Designing a nanobody against a VapC family toxin

The target was a type II toxin-antitoxin system VapC family toxin from Acidobacteriota.

Target sequence: MILLDTHVWLWMVDDLPSLHSTVRKPIAEAADKRELFLSPISMWEISLKASRRKLDLGMPVRKWLHTAVERSRVLLAPIDVEVACECAALPTDFHGDPADRIIAATARAEGFTLVTHDKTLLQLAKRGYFRALAT

Starting nanobody, numbered sequentially along the chain: QVQLVESGGGLVQAGGSLRLSCAASGSISSRNVMGWYRQAPGKQRELVAAIQINDFKSYADSVKGRFTISRDNAKNTVYLQMNSLKPGDTAVYYCNLLEWPRGKITNYWGQGTQVTVSS

Computed backbone of the complex, before any changes:
Amino acid sequence: MILLDTHVWLWMVDDLPSLHSTVRKPIAEAADKRELFLSPISMWEISLKASRRKLDLGMPVRKWLHTAVERSRVLLAPIDVEVACECAALPTDFHGDPADRIIAATARAEGFTLVTHDKTLLQLAKRGYFRALAT
Amino acid sequence: QVQLVESGGGLVQAGGSLRLSCAASGSISSRNVMGWYRQAPGKQRELVAAIQINDFKSYADSVKGRFTISRDNAKNTVYLQMNSLKPGDTAVYYCNLLEWPRGKITNYWGQGTQVTVSS
């Protein structure tokens, strides 16, 4: 079971070269098996970046988000009580933004393998907080 | 521990419509997706449509615009409205419930219901 962070999801949906070929196959296999997950916080991040003109989607963000979830076949992992509590249980020296904290907490609470390029998240995984696959 | 009961299959002429339903009974996690797969003779089982508990939907390209999936969360029931049916839609249609309550994905399958579209 694979969880994507926001940038990996964006790279997958737009078929960007930033998504390394060694992770494309595991992601595609997980999508086919209905084992590919996304946090709703990633949809919030995309919407926020588009509104701040830090991301050009080439279409209205509402339409992009609906199309992206459908085409990627991601299952939305809810931000529930356990995810919220795992956010607070992350180490005090972890300096990720709120979205990174929720994504890491989701990987812990659900037992997902997080696919990420983010060095801060990868270091947290090396400390045994969750499994990760670097891209 | 989850049982799926499908209904609504049958024989219909091309251009016609059918509505499939599938009721899930037993203890069901709120972490679930319901959907429909189909398998034609000599072909692999393929996803037709899926719907998440928060109403996000996905469709096979071959049915998009003709089929509509919906769910009643209070009844744990999923529906497939199939319009503009073609002979190529002939298959056994299987209801699916996928759960991930923590740590494991579990798939439940119905017995299947035959849909036959005559030319």

All structures here were computed, so every effect on binding is a prediction, not a measurement.

Modelling the nanobody replacements Tyr59 to His and Ile105 to Trp suggested poorer binding. In CDR3, Ile105 had rested against target Met1, Glu35 and Phe37, whereas tryptophan kept only Met1, perhaps because its bulk fitted poorly. His59 in CDR2 lost a marginal contact with target Glu70. The starting design remained the parent.

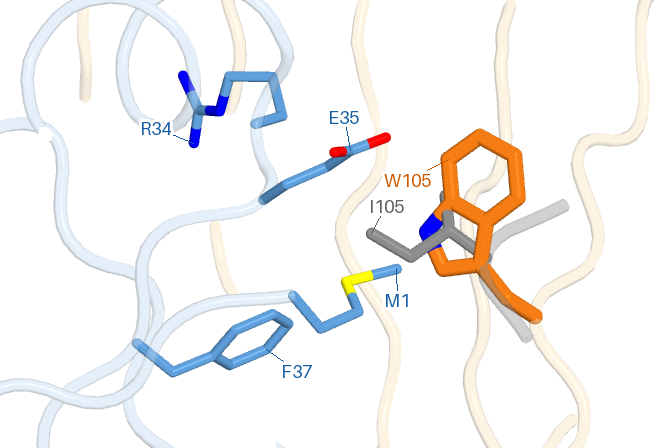
Ile105 to Trp near target Met1, Glu35 and Phe37, with the old side chain gray, the new one orange and target residues blue. Throughout, dashed lines are the polar contacts of just the one model drawn; the description keeps to bonds found in a majority of the models.

Introduced together, Ser58 to Gly, Leu98 to Val, Gly103 to Asn and Ile105 to Leu were predicted to impair binding severely. The parent's Leu98 had leaned on target Arg34, which a shorter valine might miss, but no reliable complex emerged to test that idea.

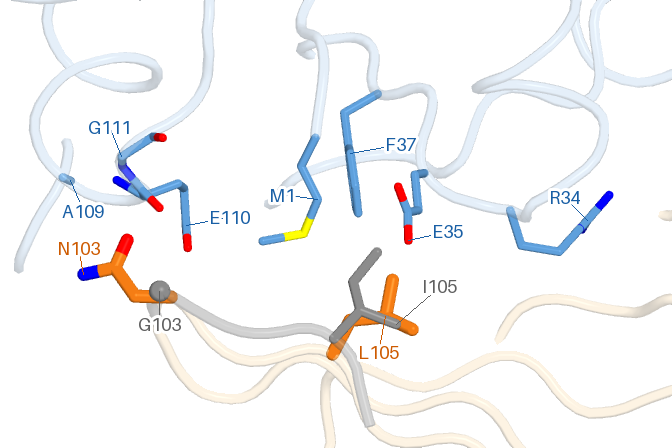
Ile105 to Leu and Gly103 to Asn, with target Met1, Glu35, Phe37 and Glu110.

For the mutant with Ser58 to Asp and Pro101 to Ser, binding was expected to be stronger than the parent's. Ser58 had only grazed target Glu70, while aspartate lay against target Arg73 and formed a salt bridge. That pairing plausibly outweighed the lost bridge between framework Lys64 and target Glu70, although Ser101, which like the proline made no lasting contact, may have influenced CDR3. Both replacements were carried forward.

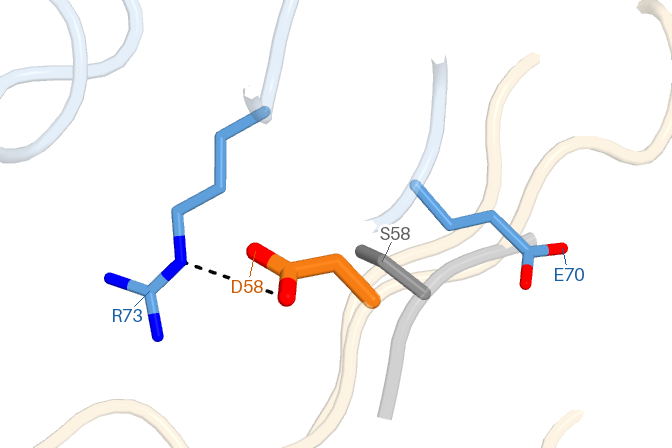
Ser58 to Asp, with target Glu70 and Arg73.

Evaluating Asn54 to Arg, Phe56 to Leu and Leu98 to Gly suggested much poorer binding. The Phe56 ring in CDR2 had covered target His66, Val69 and Leu76, a largely nonpolar patch, and leucine reached only Leu76. Gly98 gave up target Arg34, Arg54 found no steady partner, and binder Asp58 lost its salt bridge as Lys64 regained its own.

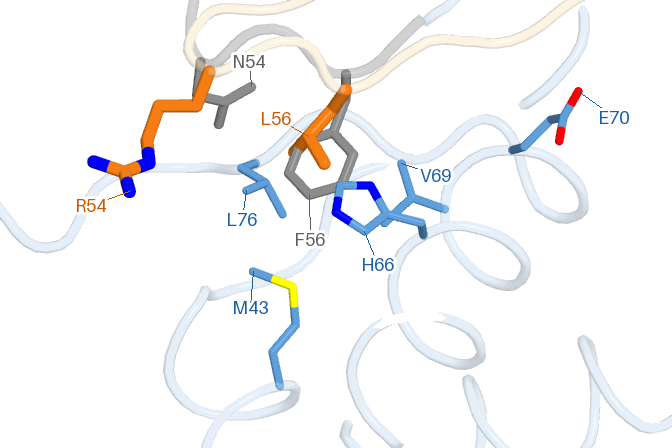
Phe56 to Leu and Asn54 to Arg, with target His66, Val69 and Leu76.

Placed in the parent, Arg31 to Ser and Phe56 to Val sharply weakened predicted binding. Arg31 in CDR1 had lain against target Pro78 and paired with the acidic Asp80 and Glu110, salt bridges that serine cannot make. Valine merely brushed target Val69 and Leu76. Either loss could have mattered.

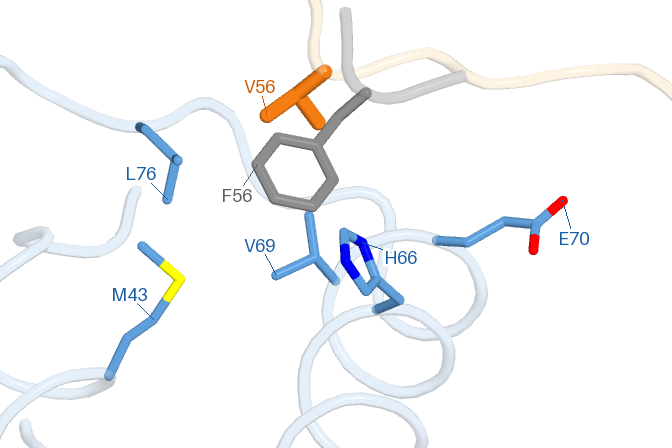
Phe56 to Val, with target His66, Val69 and Leu76.

With Arg31 to Ser and Leu98 to Lys, expected binding was on par with that of the parent, which was retained. The Arg31 bridges vanished again, but Lys98 stayed against target Arg34 and added a hydrogen bond to the target's Lys33 backbone, while the backbone of binder Arg102 gained one to target Glu110. Either these bonds compensated, or Val56 had caused most of the previous mutant's decline.

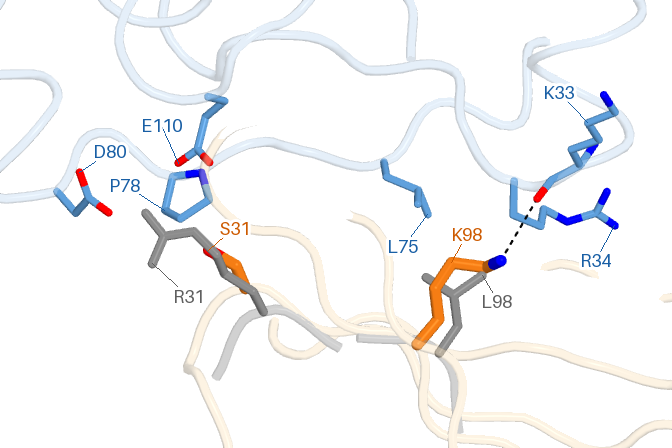
Leu98 to Lys and Arg31 to Ser, with target Lys33, Arg34, Asp80 and Glu110.

Calculations on Val33 to Ile, Phe56 to Pro, Tyr59 to Asn and Gly103 to Pro pointed to far poorer binding, and the mutant could not be placed with confidence. Gly103 had shared a main-chain hydrogen bond with target Glu110. Proline restricts the backbone and lacks an amide hydrogen, so it may have disturbed both CDR2 and CDR3.

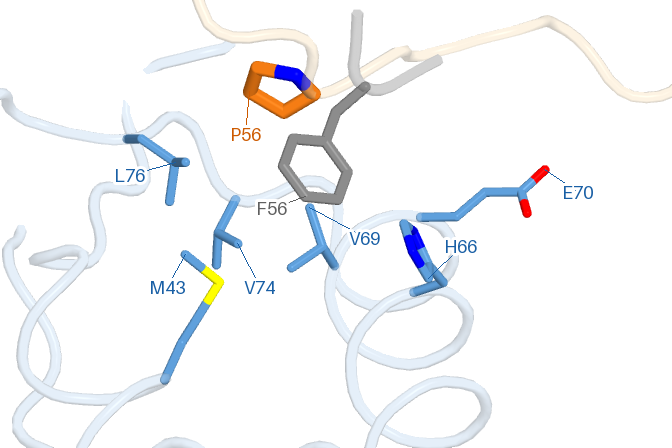
Phe56 to Pro, with target His66, Val69 and Leu76.

In combination, Arg31 to Tyr, Gln52 to Leu, Asn54 to Gly and Phe56 to Tyr greatly impaired modelled binding. Gln52 in CDR2 had hydrogen-bonded to the target backbone at Val74 and Leu76 while resting on Leu75. A leucine side chain cannot supply those bonds, but without a dependable structure the cause stayed uncertain.

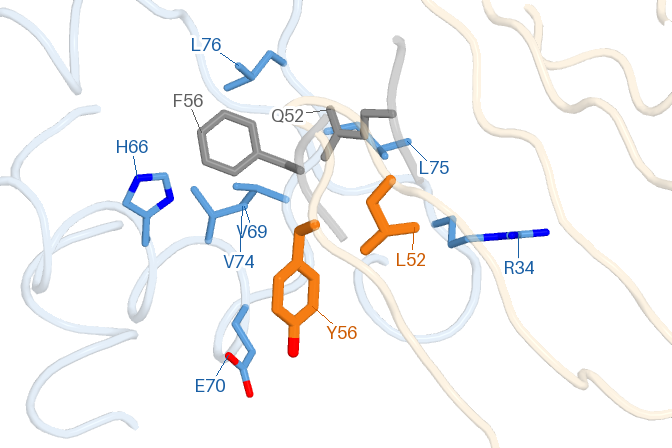
Phe56 to Tyr and Gln52 to Leu, with target His66, Val69, Val74 and Leu76.

For Phe56 to Ile with Lys57 to Tyr, binding was expected to be far weaker than the parent's. Isoleucine held target Val69 and Leu76 but missed His66, suggesting that hydrophobicity alone could not substitute for the ring. Position 57 also lost its backbone hydrogen bond to target Glu70.

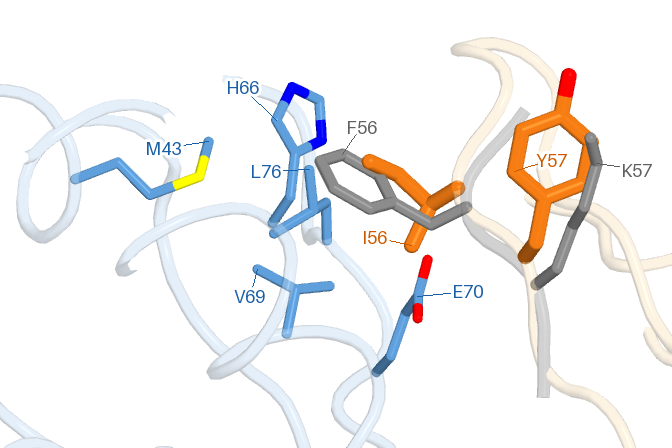
Phe56 to Ile and Lys57 to Tyr, with target His66, Val69, Glu70 and Leu76.

Modelling Phe56 to His, Gly103 to Leu and Ile105 to Pro suggested much poorer binding. No trustworthy arrangement was found, so contacts could not explain it. Histidine offers a smaller, more polar ring, and the other replacements may have strained CDR3.

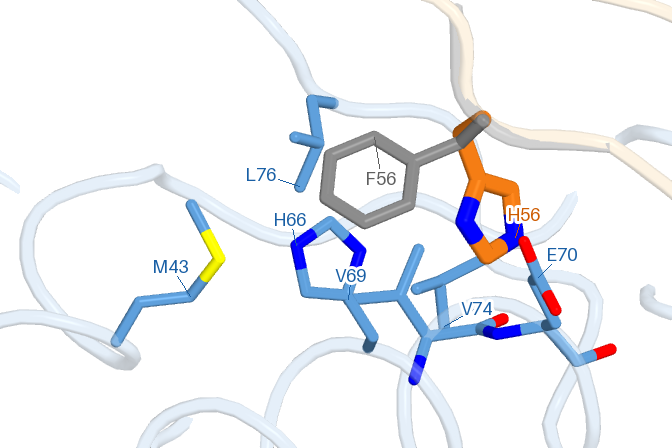
Phe56 to His, laid onto the parent's pose, with target His66, Val69 and Leu76.

Added to the parent, Lys57 to Ser and Asn96 to Gln left predicted binding about the same and were not kept. Position 96 had no steady partner before or after. Ser57 lost the backbone hydrogen bond to target Glu70, which therefore seemed dispensable.

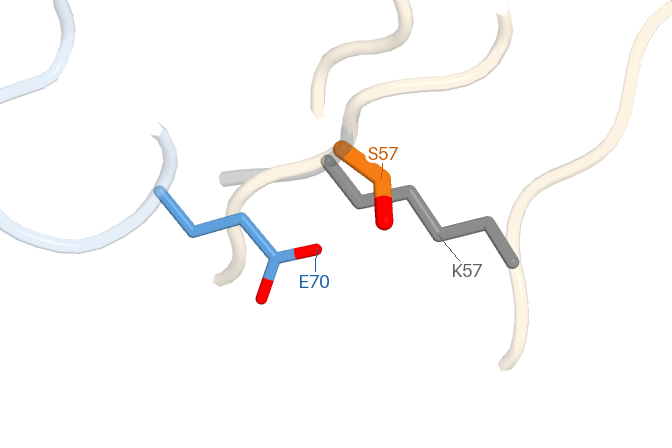
Lys57 to Ser, with target Glu70.

The mutant combining Gln52 to Met, Phe56 to Glu and Gly103 to Met was expected to bind far more weakly than the parent. Its placement was unreliable, but methionine lacks glutamine's hydrogen-bonding amide, and glutamate would bring a charge to the nonpolar patch beside target Glu70.

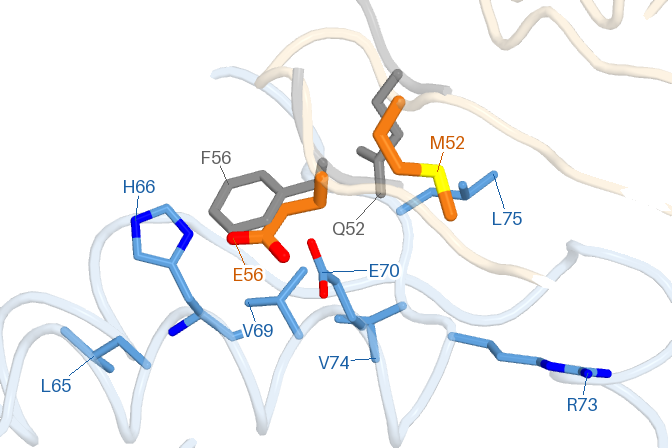
Gln52 to Met and Phe56 to Glu, laid onto the parent's pose, with target Val69, Glu70, Val74 and Leu75.

Evaluating Val33 to Asp, Lys57 to Asn, Asp58 to Asn and Trp100 to Phe suggested poorer binding. Neutral Asn58 lost the salt bridge to target Arg73, and Asn57 only skimmed target Glu70. Trp100 had covered target Phe37 and Leu75, while phenylalanine traded Leu75 for Ala77 and Pro78. A new bridge from Asp33 to target Arg34, and rearranged bridges at binder Arg102, apparently did not make up the difference.

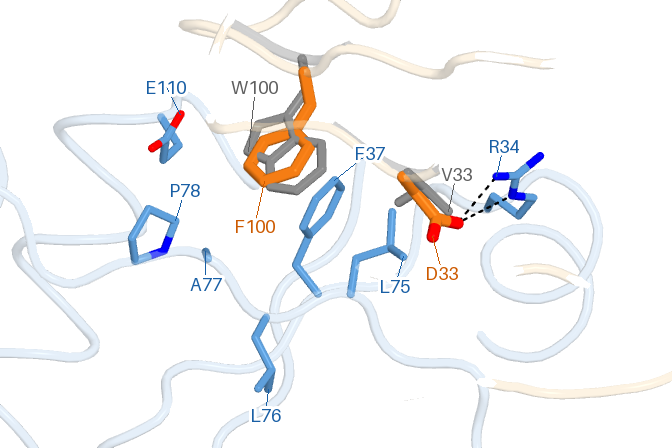
Trp100 to Phe and Val33 to Asp, with target Arg34, Phe37, Leu75 and Pro78.

Introduced together, Gln52 to Arg, Leu98 to Ile and Gly103 to Arg were predicted to impair binding severely, leaving no convincing complex. Long, charged arginines may have been hard to accommodate where the parent bonded directly to the target backbone.

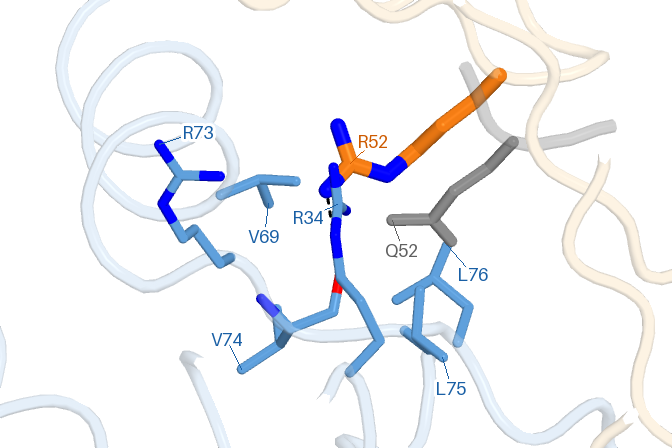
Gln52 to Arg, with target Val74, Leu75 and Leu76.

For Ser30 to Arg, Asn32 to His, Val33 to Ala and Lys57 to Thr, binding was expected to be stronger than the parent's. Thr57 kept the backbone hydrogen bond to target Glu70 and added one through its hydroxyl, which serine had not managed, perhaps because branching holds threonine in position. Ala33 loosened the contact with target Leu75, positions 30 and 32 still had no steady partners, and binder Arg102 lost a bridge to target Glu82. Thr57 was the likeliest contributor, though never tested alone. This mutant became the parent.

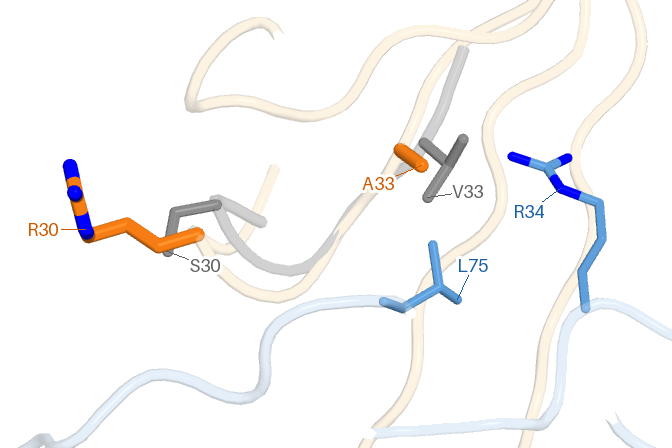
Val33 to Ala and Ser30 to Arg, with target Arg34 and Leu75.

Calculations on Phe56 to Thr, Leu98 to Phe and Arg102 to Asn indicated much poorer binding, with no settled geometry. Threonine removed the ring at 56, Phe98 may have crowded target Arg34, and the shorter Asn102 might not reach the target's Ala109 backbone, where arginine had hydrogen-bonded.

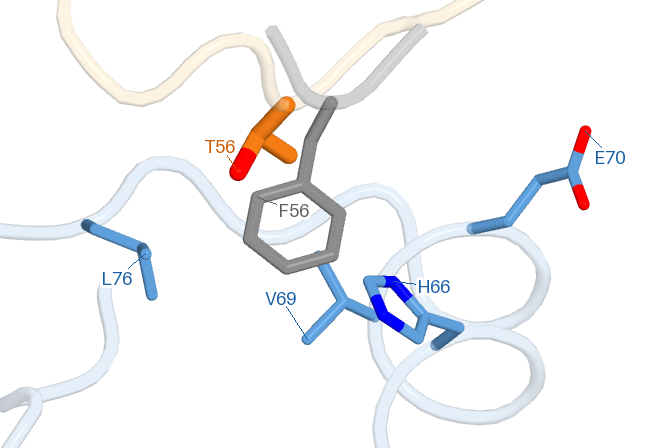
Phe56 to Thr, with target His66, Val69 and Leu76.

Placed in the parent, Ile53 to Asn, Asn54 to Gly and Phe56 to Tyr improved predicted binding, and all were carried forward. Tyrosine preserved the packing against target His66, Val69 and Leu76 and extended it to Glu70. Asn53 and Gly54 made no lasting contacts but might have helped the loop turn. The earlier setback involving Gly54 and Tyr56 thus probably reflected Leu52 or Tyr31, although the parent had since changed.

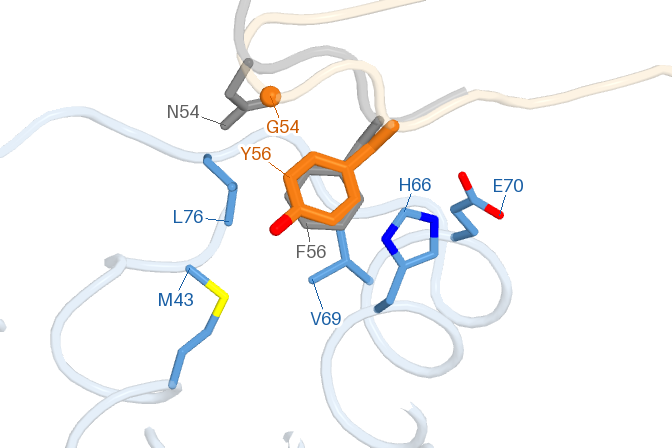
Phe56 to Tyr and Asn54 to Gly, with target His66, Val69, Glu70 and Leu76.

With Asp55 to Arg, Tyr56 to Leu, Thr57 to Asn and Gly103 to Asn, expected binding was far weaker than the parent's. Leu56 again reached only target Leu76, Asn57 lost the hydrogen bonds to target Glu70, and binder Asp58 came close to that like-charged residue. Arg55 scarcely met target His66. Asn103 kept the main-chain bond to target Glu110, so the trouble probably lay in CDR2.

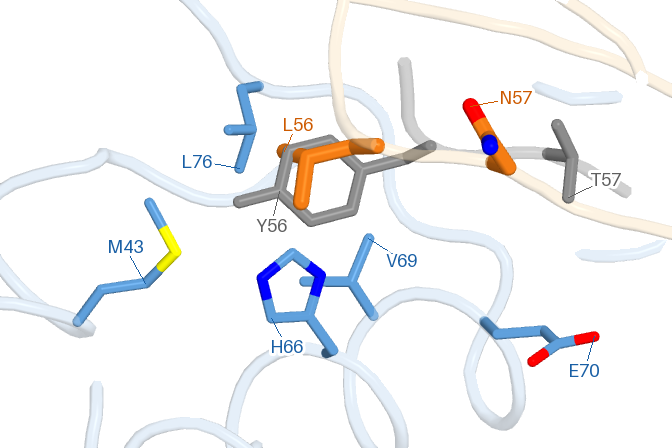
Tyr56 to Leu and Thr57 to Asn, with target His66, Val69, Glu70 and Leu76.

The best design therefore carried Ser30 to Arg, Asn32 to His, Val33 to Ala, Ile53 to Asn, Asn54 to Gly, Phe56 to Tyr, Lys57 to Thr, Ser58 to Asp and Pro101 to Ser. It was predicted to bind far better than the starting nanobody, through a confidently modelled interface.

Final sequence: QVQLVESGGGLVQAGGSLRLSCAASGSISRRHAMGWYRQAPGKQRELVAAIQNGDYTDYADSVKGRFTISRDNAKNTVYLQMNSLKPGDTAVYYCNLLEWSRGKITNYWGQGTQVTVSS

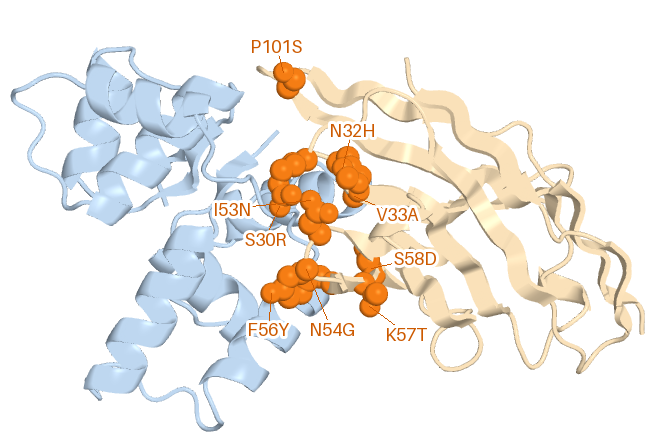
The final complex, with the target pale blue, the binder pale orange and side chains that differ from the start as orange spheres.

Against this target, the predictions favored a CDR2 with tyrosine or phenylalanine at 56 over target His66, Val69 and Leu76. Around that ring they favored Gln52 bonding to the target backbone at Val74 and Leu76, Thr57 offering a hydroxyl to target Glu70, and an acidic Asp58 opposite target Arg73. In CDR3, Trp100 covered target Phe37 and Leu75, Ile105 met target Met1 and Glu35, and leucine or lysine at 98 lay against target Arg34, while Arg102 and Gly103 bonded to the target backbone at Ala109 and Glu110. Binder Arg31 complemented target Asp80 and Glu110, though it could be spared alongside Lys98.

The predictions disfavored mutants with aliphatic, small polar or charged residues at 56, any tested substitute for Gln52, or altered Gly103 or Ile105. Those replacements always came with others, so the individual warnings are inferences, and the best supported is to keep a large aromatic ring at 56.